Engineer: The target is a TusA family sulfurtransferase from an uncultured Cohaesibacter species. The site combines its N-terminal strand, the following loop and a helix face.

Target sequence: MTELDLSDLKCPMPTLLTQKALERLMPGDRLHVTTTDPMARIDLPHFCSQKQHTLVEMHQLDDTRMIFIIQKGEADPSREA

Starting antibody Fv: VH: QVQLVQSGAEVKKPGSSVKVSCKASGGIFDNYKISWVRQAPGQGLEWMGWIIPMFDMANYAQKFQGRVIITADESSNTAYMELNSLKSEDTAVYYCAKDPGYGLIRTPSDYNDDSFIWGQGTMVTVSS VL: DIVLTQTPLSLPVSLGDQASISCRSSQSPLKSRGPYHDHWYLQKPGQSPKLLIYKASNRDSGVPDRFSGSGSGTDFTLKISRVEAEDLGVYFCSQSRKFSGTTFGAGTKLELK

This is the structural model for those sequences.
């Protein structure tokens, strides 16, 4: 299970670094991302939708931390949004 | 095990620049957080900045902002620290170090490197 | 903007003594902002620093069990239960967060009386 802790980073960094981490994974692999930025609740789901990754789970871990479980999709067959 | 090997000692004139290299062997370089720390003669340790090669992300101590550039080359597993506009006060041993508490990505496959390793240090002397 | 106050700055000992070195951070750890990472290093004369304790209480590989670390965040302590000659040198504490800078204490020179 691949884990990525992006606590204390703010928009746009959690999305950018999640993208870089996913580039190193194979389709079907899962990435567990921890964030503290409130914008990540909006930004990461949108990123997953646009890049055809699956947001498997999103939940509040404590008062400030949120966890996203993202499954890397297949190679991007489309350039359109 | 991970080893960090730095470039050799340098003697520089005031106003010039120095670029120190730090080559990692063993482990997976792009998962590292590489810090640069200096120690003037008889003094303590002073953090200059770090780089996370995987993200091409660097952070600098405010004292060095604008004078230091930290980079990495993943293809050669080498980090670099360049310090510009050298002054005599910049005479120090410059260390690179890998921090064990900052494994940014943990995978189940082949690496779980908790070691913290310092390079051997590079003496930079700034004199006229 | 974190300041680590390391005490004492000089610690004269006899071999076999117990030794205790403290670090105090100017800021409290905030669990909501992720943990601070507290480390201890030993620098022997003419050498690079070497890690002893990481994350306040974990001994690095090969570090004897006479070294122990305790505390976290605001206050953390290094103890040596029985000082040996190879333990002499300068001890540094450090504190950092994953994406922030690192602060070092001023150092404690452990030396023979």

Analyst: Structures and binding outcomes here are all computed, not measured. H: and L: mark the binder's heavy and light chains, target residues have no prefix, and numbering is sequential along each chain.

Engineer: H:F55 in CDR-H2 rests against L17 and K20 on the helix. Can I order H:F55L without worrying about losing binding?

Analyst: No, predicted binding drops. Leucine contacts L4 and L17 but loses K20, perhaps because it covers less surface than the ring.

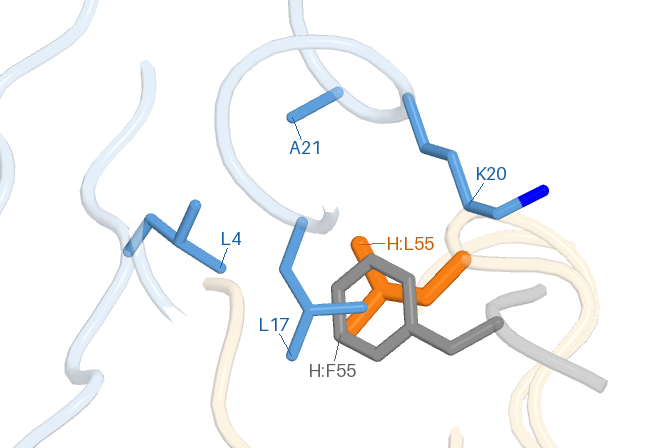
H:F55L is shown with the old side chain gray, the new one orange, and target residues L4, L17, K20 and A21 blue. Dashes in these pictures mark polar contacts in a single prediction; only those that persist from model to model count as bonds in the text.

Engineer: H:I105 in CDR-H3 touches A21. Is H:I105R together with H:F55E an upgrade?

Analyst: No, it's a predicted downgrade. Glutamate forms salt bridges with K20 and R24, and the arginine's backbone bonds to E3. The pose shifts, however, and H:M54 loses A21 while H:M57 loses L17. Charge pairing may not repay lost nonpolar contact, though neither substitution is isolated.

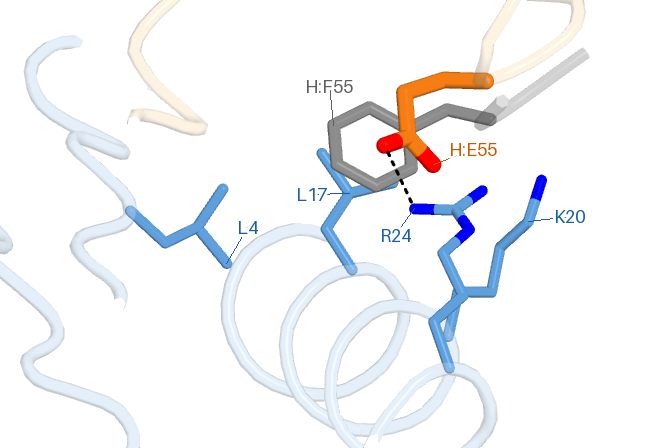
H:F55E is shown with target L4, L17, K20 and R24.

Engineer: H:R106 in CDR-H3 shares a backbone hydrogen bond with E3. Does H:R106L make the association less stable?

Analyst: No, modelled stability is about the same. Leucine lies against T2 and R24 and makes a backbone hydrogen bond with T2, apparently an even trade.

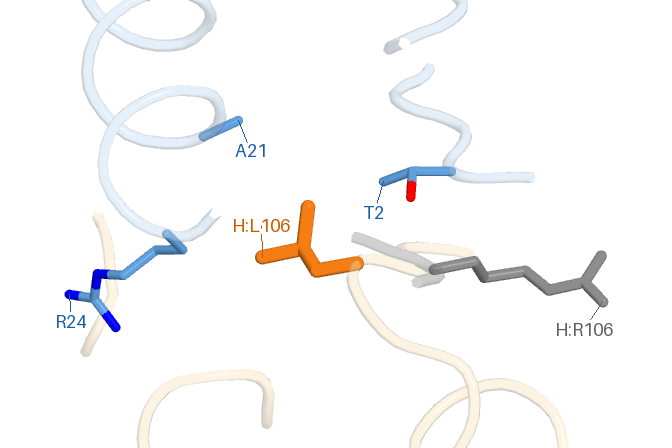
H:R106L is shown with target T2, A21 and R24, the old binder overlaid on the new pose.

Engineer: H:M54 in CDR-H2 contacts A21 and R24. Tell me whether H:M54W leaves binding better or worse.

Analyst: Neither; predicted binding looks about equal. Tryptophan keeps both partners. H:F55 and H:I105 gain contacts while H:M57 loses L17, which may balance out. The starting design remains the baseline.

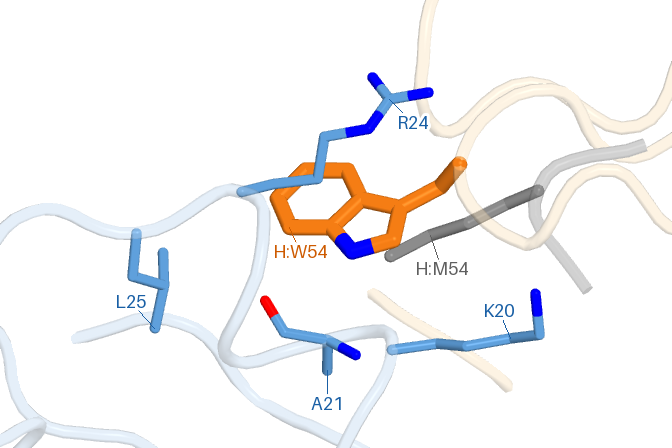
H:M54W is shown with target K20, A21, R24 and L25.

Engineer: H:D30 in CDR-H1 forms a salt bridge with R24. Can I order H:D30G without losing binding?

Analyst: Yes, binding is predicted to improve, and this candidate becomes the baseline. Glycine gives up the salt bridge and only grazes R24, so the contacts don't explain the gain.

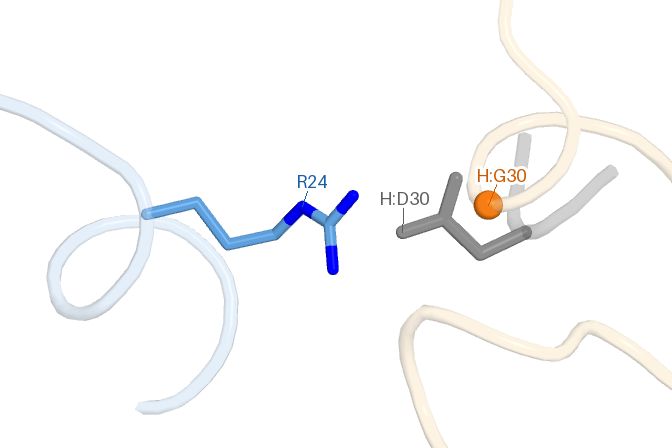
H:D30G is shown with target R24.

Engineer: Is H:R106S, at the backbone bond with E3, an upgrade over that baseline?

Analyst: No, it's a predicted sideways move. Serine keeps the bond, suggesting that the main chain does the work here.

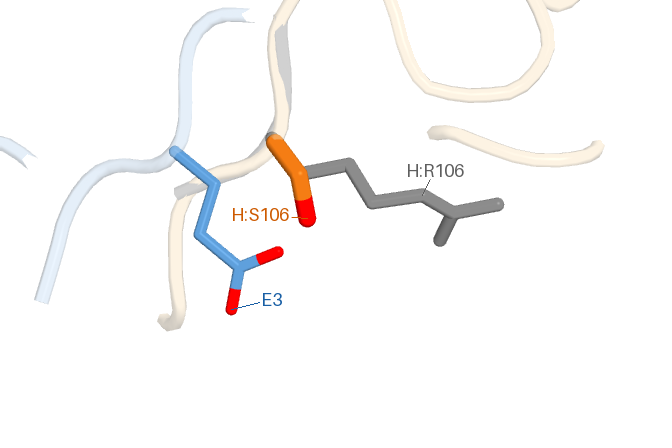
H:R106S is shown with target E3.

Engineer: H:F55 now nestles against L4, L17 and K20. Does H:F55Q make the association less stable?

Analyst: Yes, far less stable in the prediction. No reliable pose emerges, so there are no contacts to read. A polar amide probably suits the two target leucines poorly.

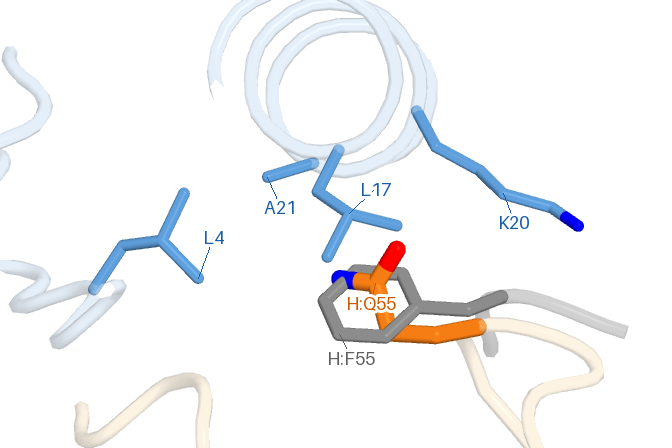
H:F55Q is shown with target L4, L17, K20 and A21.

Engineer: At that same patch, tell me whether H:F55L binds better or worse than the current baseline.

Analyst: Worse, as modelled. Leucine touches A21 in place of the ring's partners, so hydrophobicity alone seems insufficient.

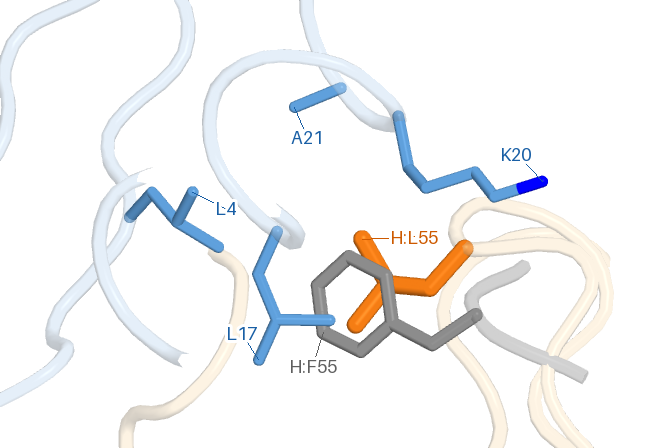
H:F55L is shown with target L4, L17, K20 and A21.

Engineer: H:G103 in CDR-H3 just brushes D5. Can I order H:G103H without losing binding?

Analyst: Yes, binding is expected to hold steady. Histidine finds no lasting target contact, which probably leaves it little to contribute.

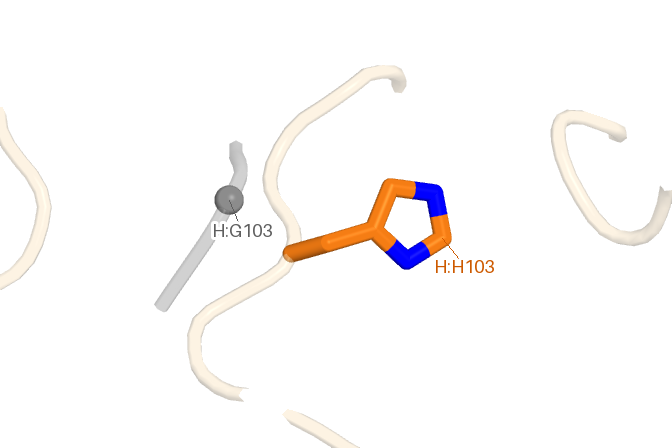
H:G103H is shown with no target residue near enough to draw.

Engineer: Its neighbor H:L104 bonds backbone to backbone with D5. Is H:L104H an upgrade?

Analyst: No, the prediction is a sideways move. Histidine loses that bond and only skims E3, while H:P108 leaves M1. Those contacts seem dispensable in this candidate.

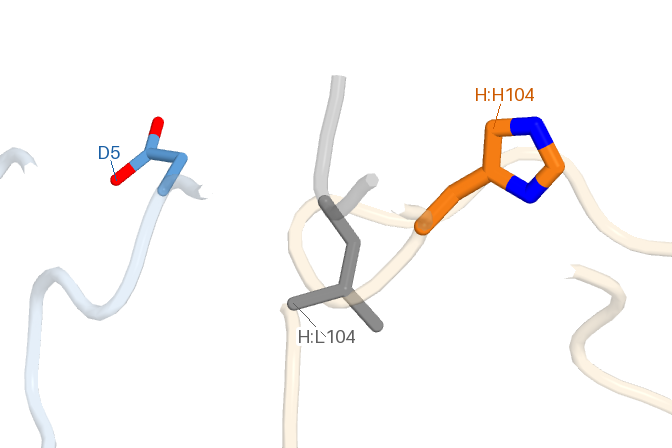
H:L104H is shown with target D5.

Engineer: L:P35 in CDR-L1 has no persistent target contact. Does L:P35H, with H:L104N at the D5 bond, make the association less stable?

Analyst: No, computed stability is about the same. Asparagine preserves the backbone bond and histidine finds no steady partner, so neither side chain seems important.

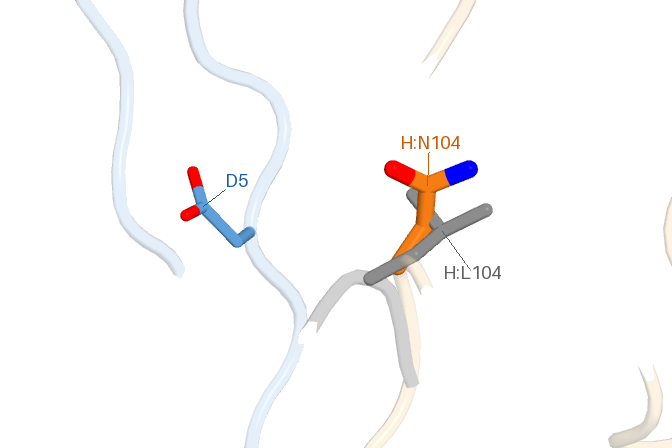
H:L104N is shown with target D5.

Engineer: H:F55 still meets L4, L17 and K20, and H:R106 bonds to E3. Can I order H:F55Y with H:R106I without losing binding?

Analyst: No, predicted binding drops sharply, and the pose becomes uncertain. Tyrosine's hydroxyl may suit the nonpolar patch poorly, or isoleucine's branching may disturb the backbone pairing. This candidate cannot separate the two.

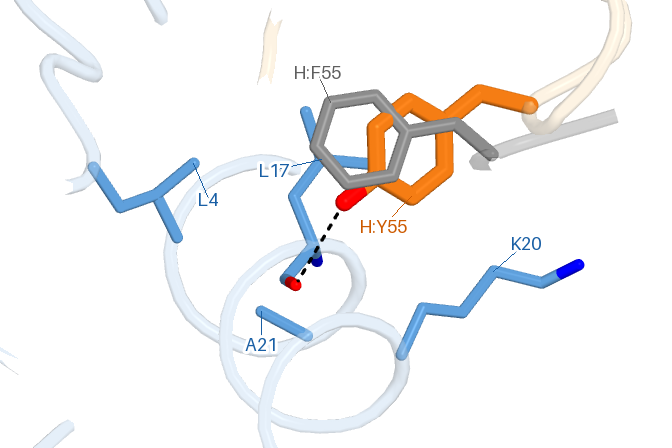
H:F55Y is shown with target L4, L17, K20 and A21.

Engineer: H:M54 lies against A21 and R24, while L:R33 in CDR-L1 has no regular target partner. Is H:M54F with L:R33S an upgrade?

Analyst: Yes, it's a predicted upgrade, and both join the baseline. Phenylalanine keeps those contacts and adds a backbone hydrogen bond with R24. H:F55 gains one with K20, while H:T107 loses T2. The rigid ring may seat CDR-H2 better on the helix, but neither substitution can take the credit alone.

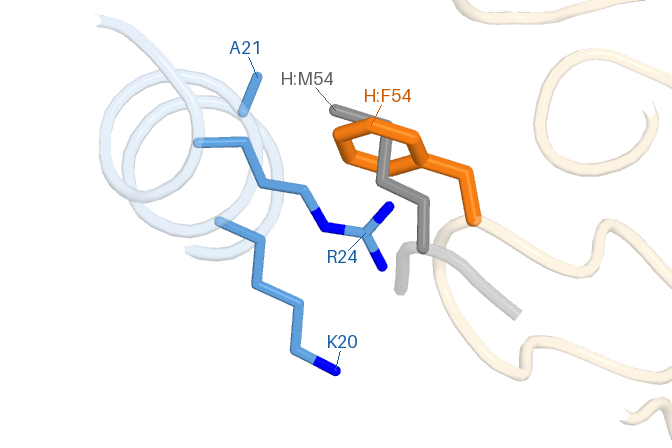
H:M54F is shown with target K20, A21 and R24.

Engineer: H:R106 now holds E3 through a salt bridge as well as the backbone bond. Does H:R106V make the association less stable?

Analyst: Yes, the modelled association is much less stable. Valine hardly reaches T2 and E3. Although L:F99 gains L6, the backbone bonds from H:L104 to D5, H:F54 to R24 and H:F55 to K20 disappear. Since leucine and serine are tolerated on earlier baselines, branching next to the backbone may be the problem, possibly compounded by the lost salt bridge.

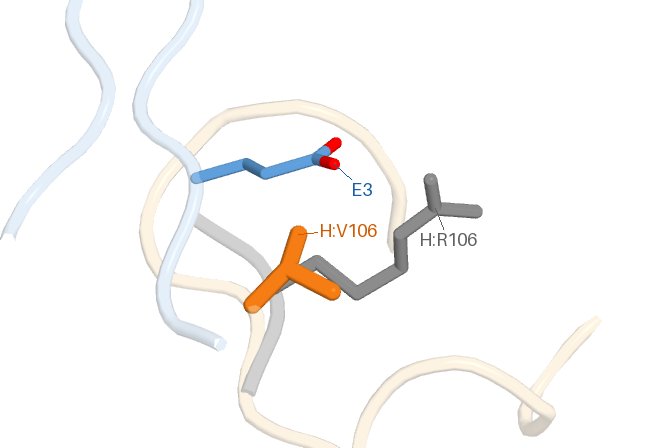
H:R106V is shown with target E3.

Engineer: H:F55 now has its K20 backbone bond on top of contacts with L4, L17 and K20. Tell me whether H:F55L is better or worse here.

Analyst: Worse, by prediction. Leucine retains L4 and L17 but releases K20, and H:R106 loses its salt bridge. New links from H:D56 to K20 and L:K98 to S7 apparently cannot replace the ring's broad coverage.

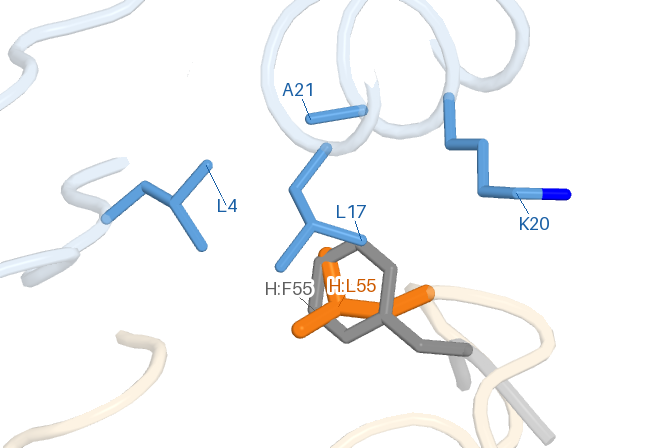
H:F55L is shown with target L4, L17, K20 and A21.

Engineer: L:F99 in CDR-L3 sits against D8 and L9 in the target's loop. Can I order L:F99W without losing binding?

Analyst: Yes, predicted binding improves, and it joins the baseline. Tryptophan keeps both, reaches L6 and L17, and hydrogen-bonds to the S7 backbone. Its larger ring and NH donor plausibly suit this mix of leucines and exposed backbone. H:F54 and H:I105 also gain L4, and L:K98 bonds to S7, while H:I105 loses T2 and H:R106 its salt bridge.

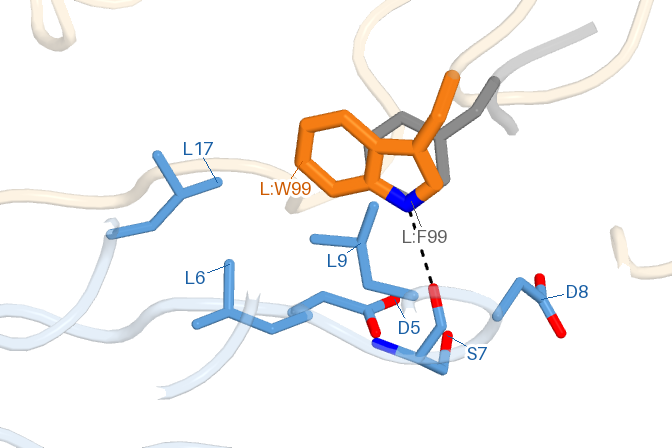
L:F99W is shown with target D5, L6, S7, D8, L9 and L17.

Engineer: L:P35 now lightly touches D8. Is L:P35N an upgrade?

Analyst: No, it's a sideways move in the prediction. Asparagine makes no sustained contact, suggesting that this position is peripheral.

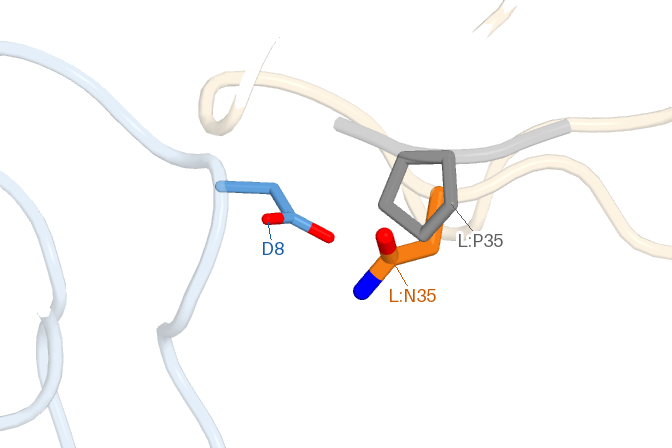
L:P35N is shown with target D8.

Engineer: L:S32 in CDR-L1 grazes D8 and K10. Does L:S32N make the association less stable?

Analyst: No, predicted stability is about the same. Asparagine only brushes K10, probably too lightly to matter.

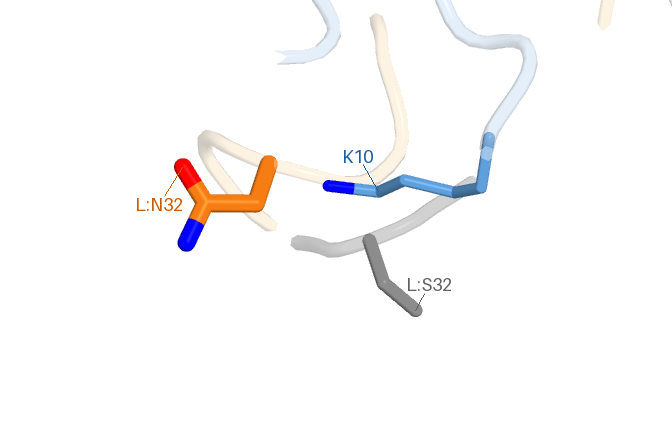
L:S32N is shown with target K10.

Engineer: Which design comes out best overall?

Analyst: The one carrying H:D30G, H:M54F, L:R33S and L:F99W. It is predicted to bind far better than the start, with a confidently modelled interface.

Final sequence: VH: QVQLVQSGAEVKKPGSSVKVSCKASGGIFGNYKISWVRQAPGQGLEWMGWIIPFFDMANYAQKFQGRVIITADESSNTAYMELNSLKSEDTAVYYCAKDPGYGLIRTPSDYNDDSFIWGQGTMVTVSS VL: DIVLTQTPLSLPVSLGDQASISCRSSQSPLKSSGPYHDHWYLQKPGQSPKLLIYKASNRDSGVPDRFSGSGSGTDFTLKISRVEAEDLGVYFCSQSRKWSGTTFGAGTKLELK

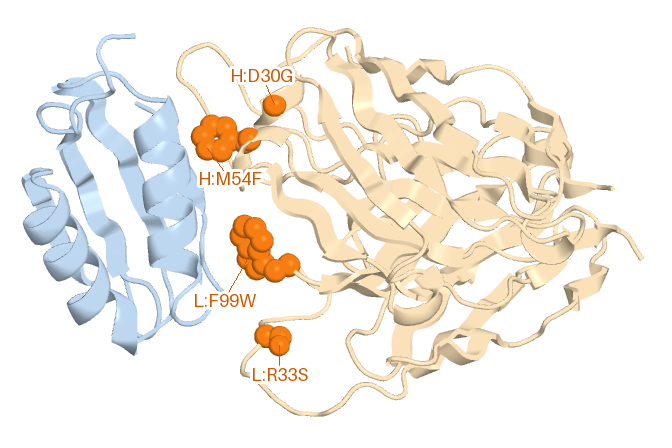
The whole final complex is shown with the target pale blue, the binder pale orange and the changed side chains as orange spheres.

Engineer: What does this target want from a binder?

Analyst: The predictions favor aromatic rings over its nonpolar surface. Phenylalanine at H:55 covers L4, L17 and K20, and tryptophan at L:99 spans the loop and L17. Phenylalanine at H:54 covers L4, A21 and R24, though its benefit appears only alongside L:R33S. H:M57, H:I105 and H:P108 add nonpolar contact with L17, L4 and M1, respectively.

CDR-H3 pairs its backbone with D5 through H:104, which tolerates polar replacements, and with E3 through H:106, where arginine is the safest choice. Complementary charges complete the interface, with H:E74 meeting R24 and L:K98 meeting D5 and D8. A salt bridge is no guarantee of benefit, however, since glycine is favored over aspartate at H:30. The predictions argue against smaller or polar residues at H:55, and against valine, and possibly isoleucine, at H:106.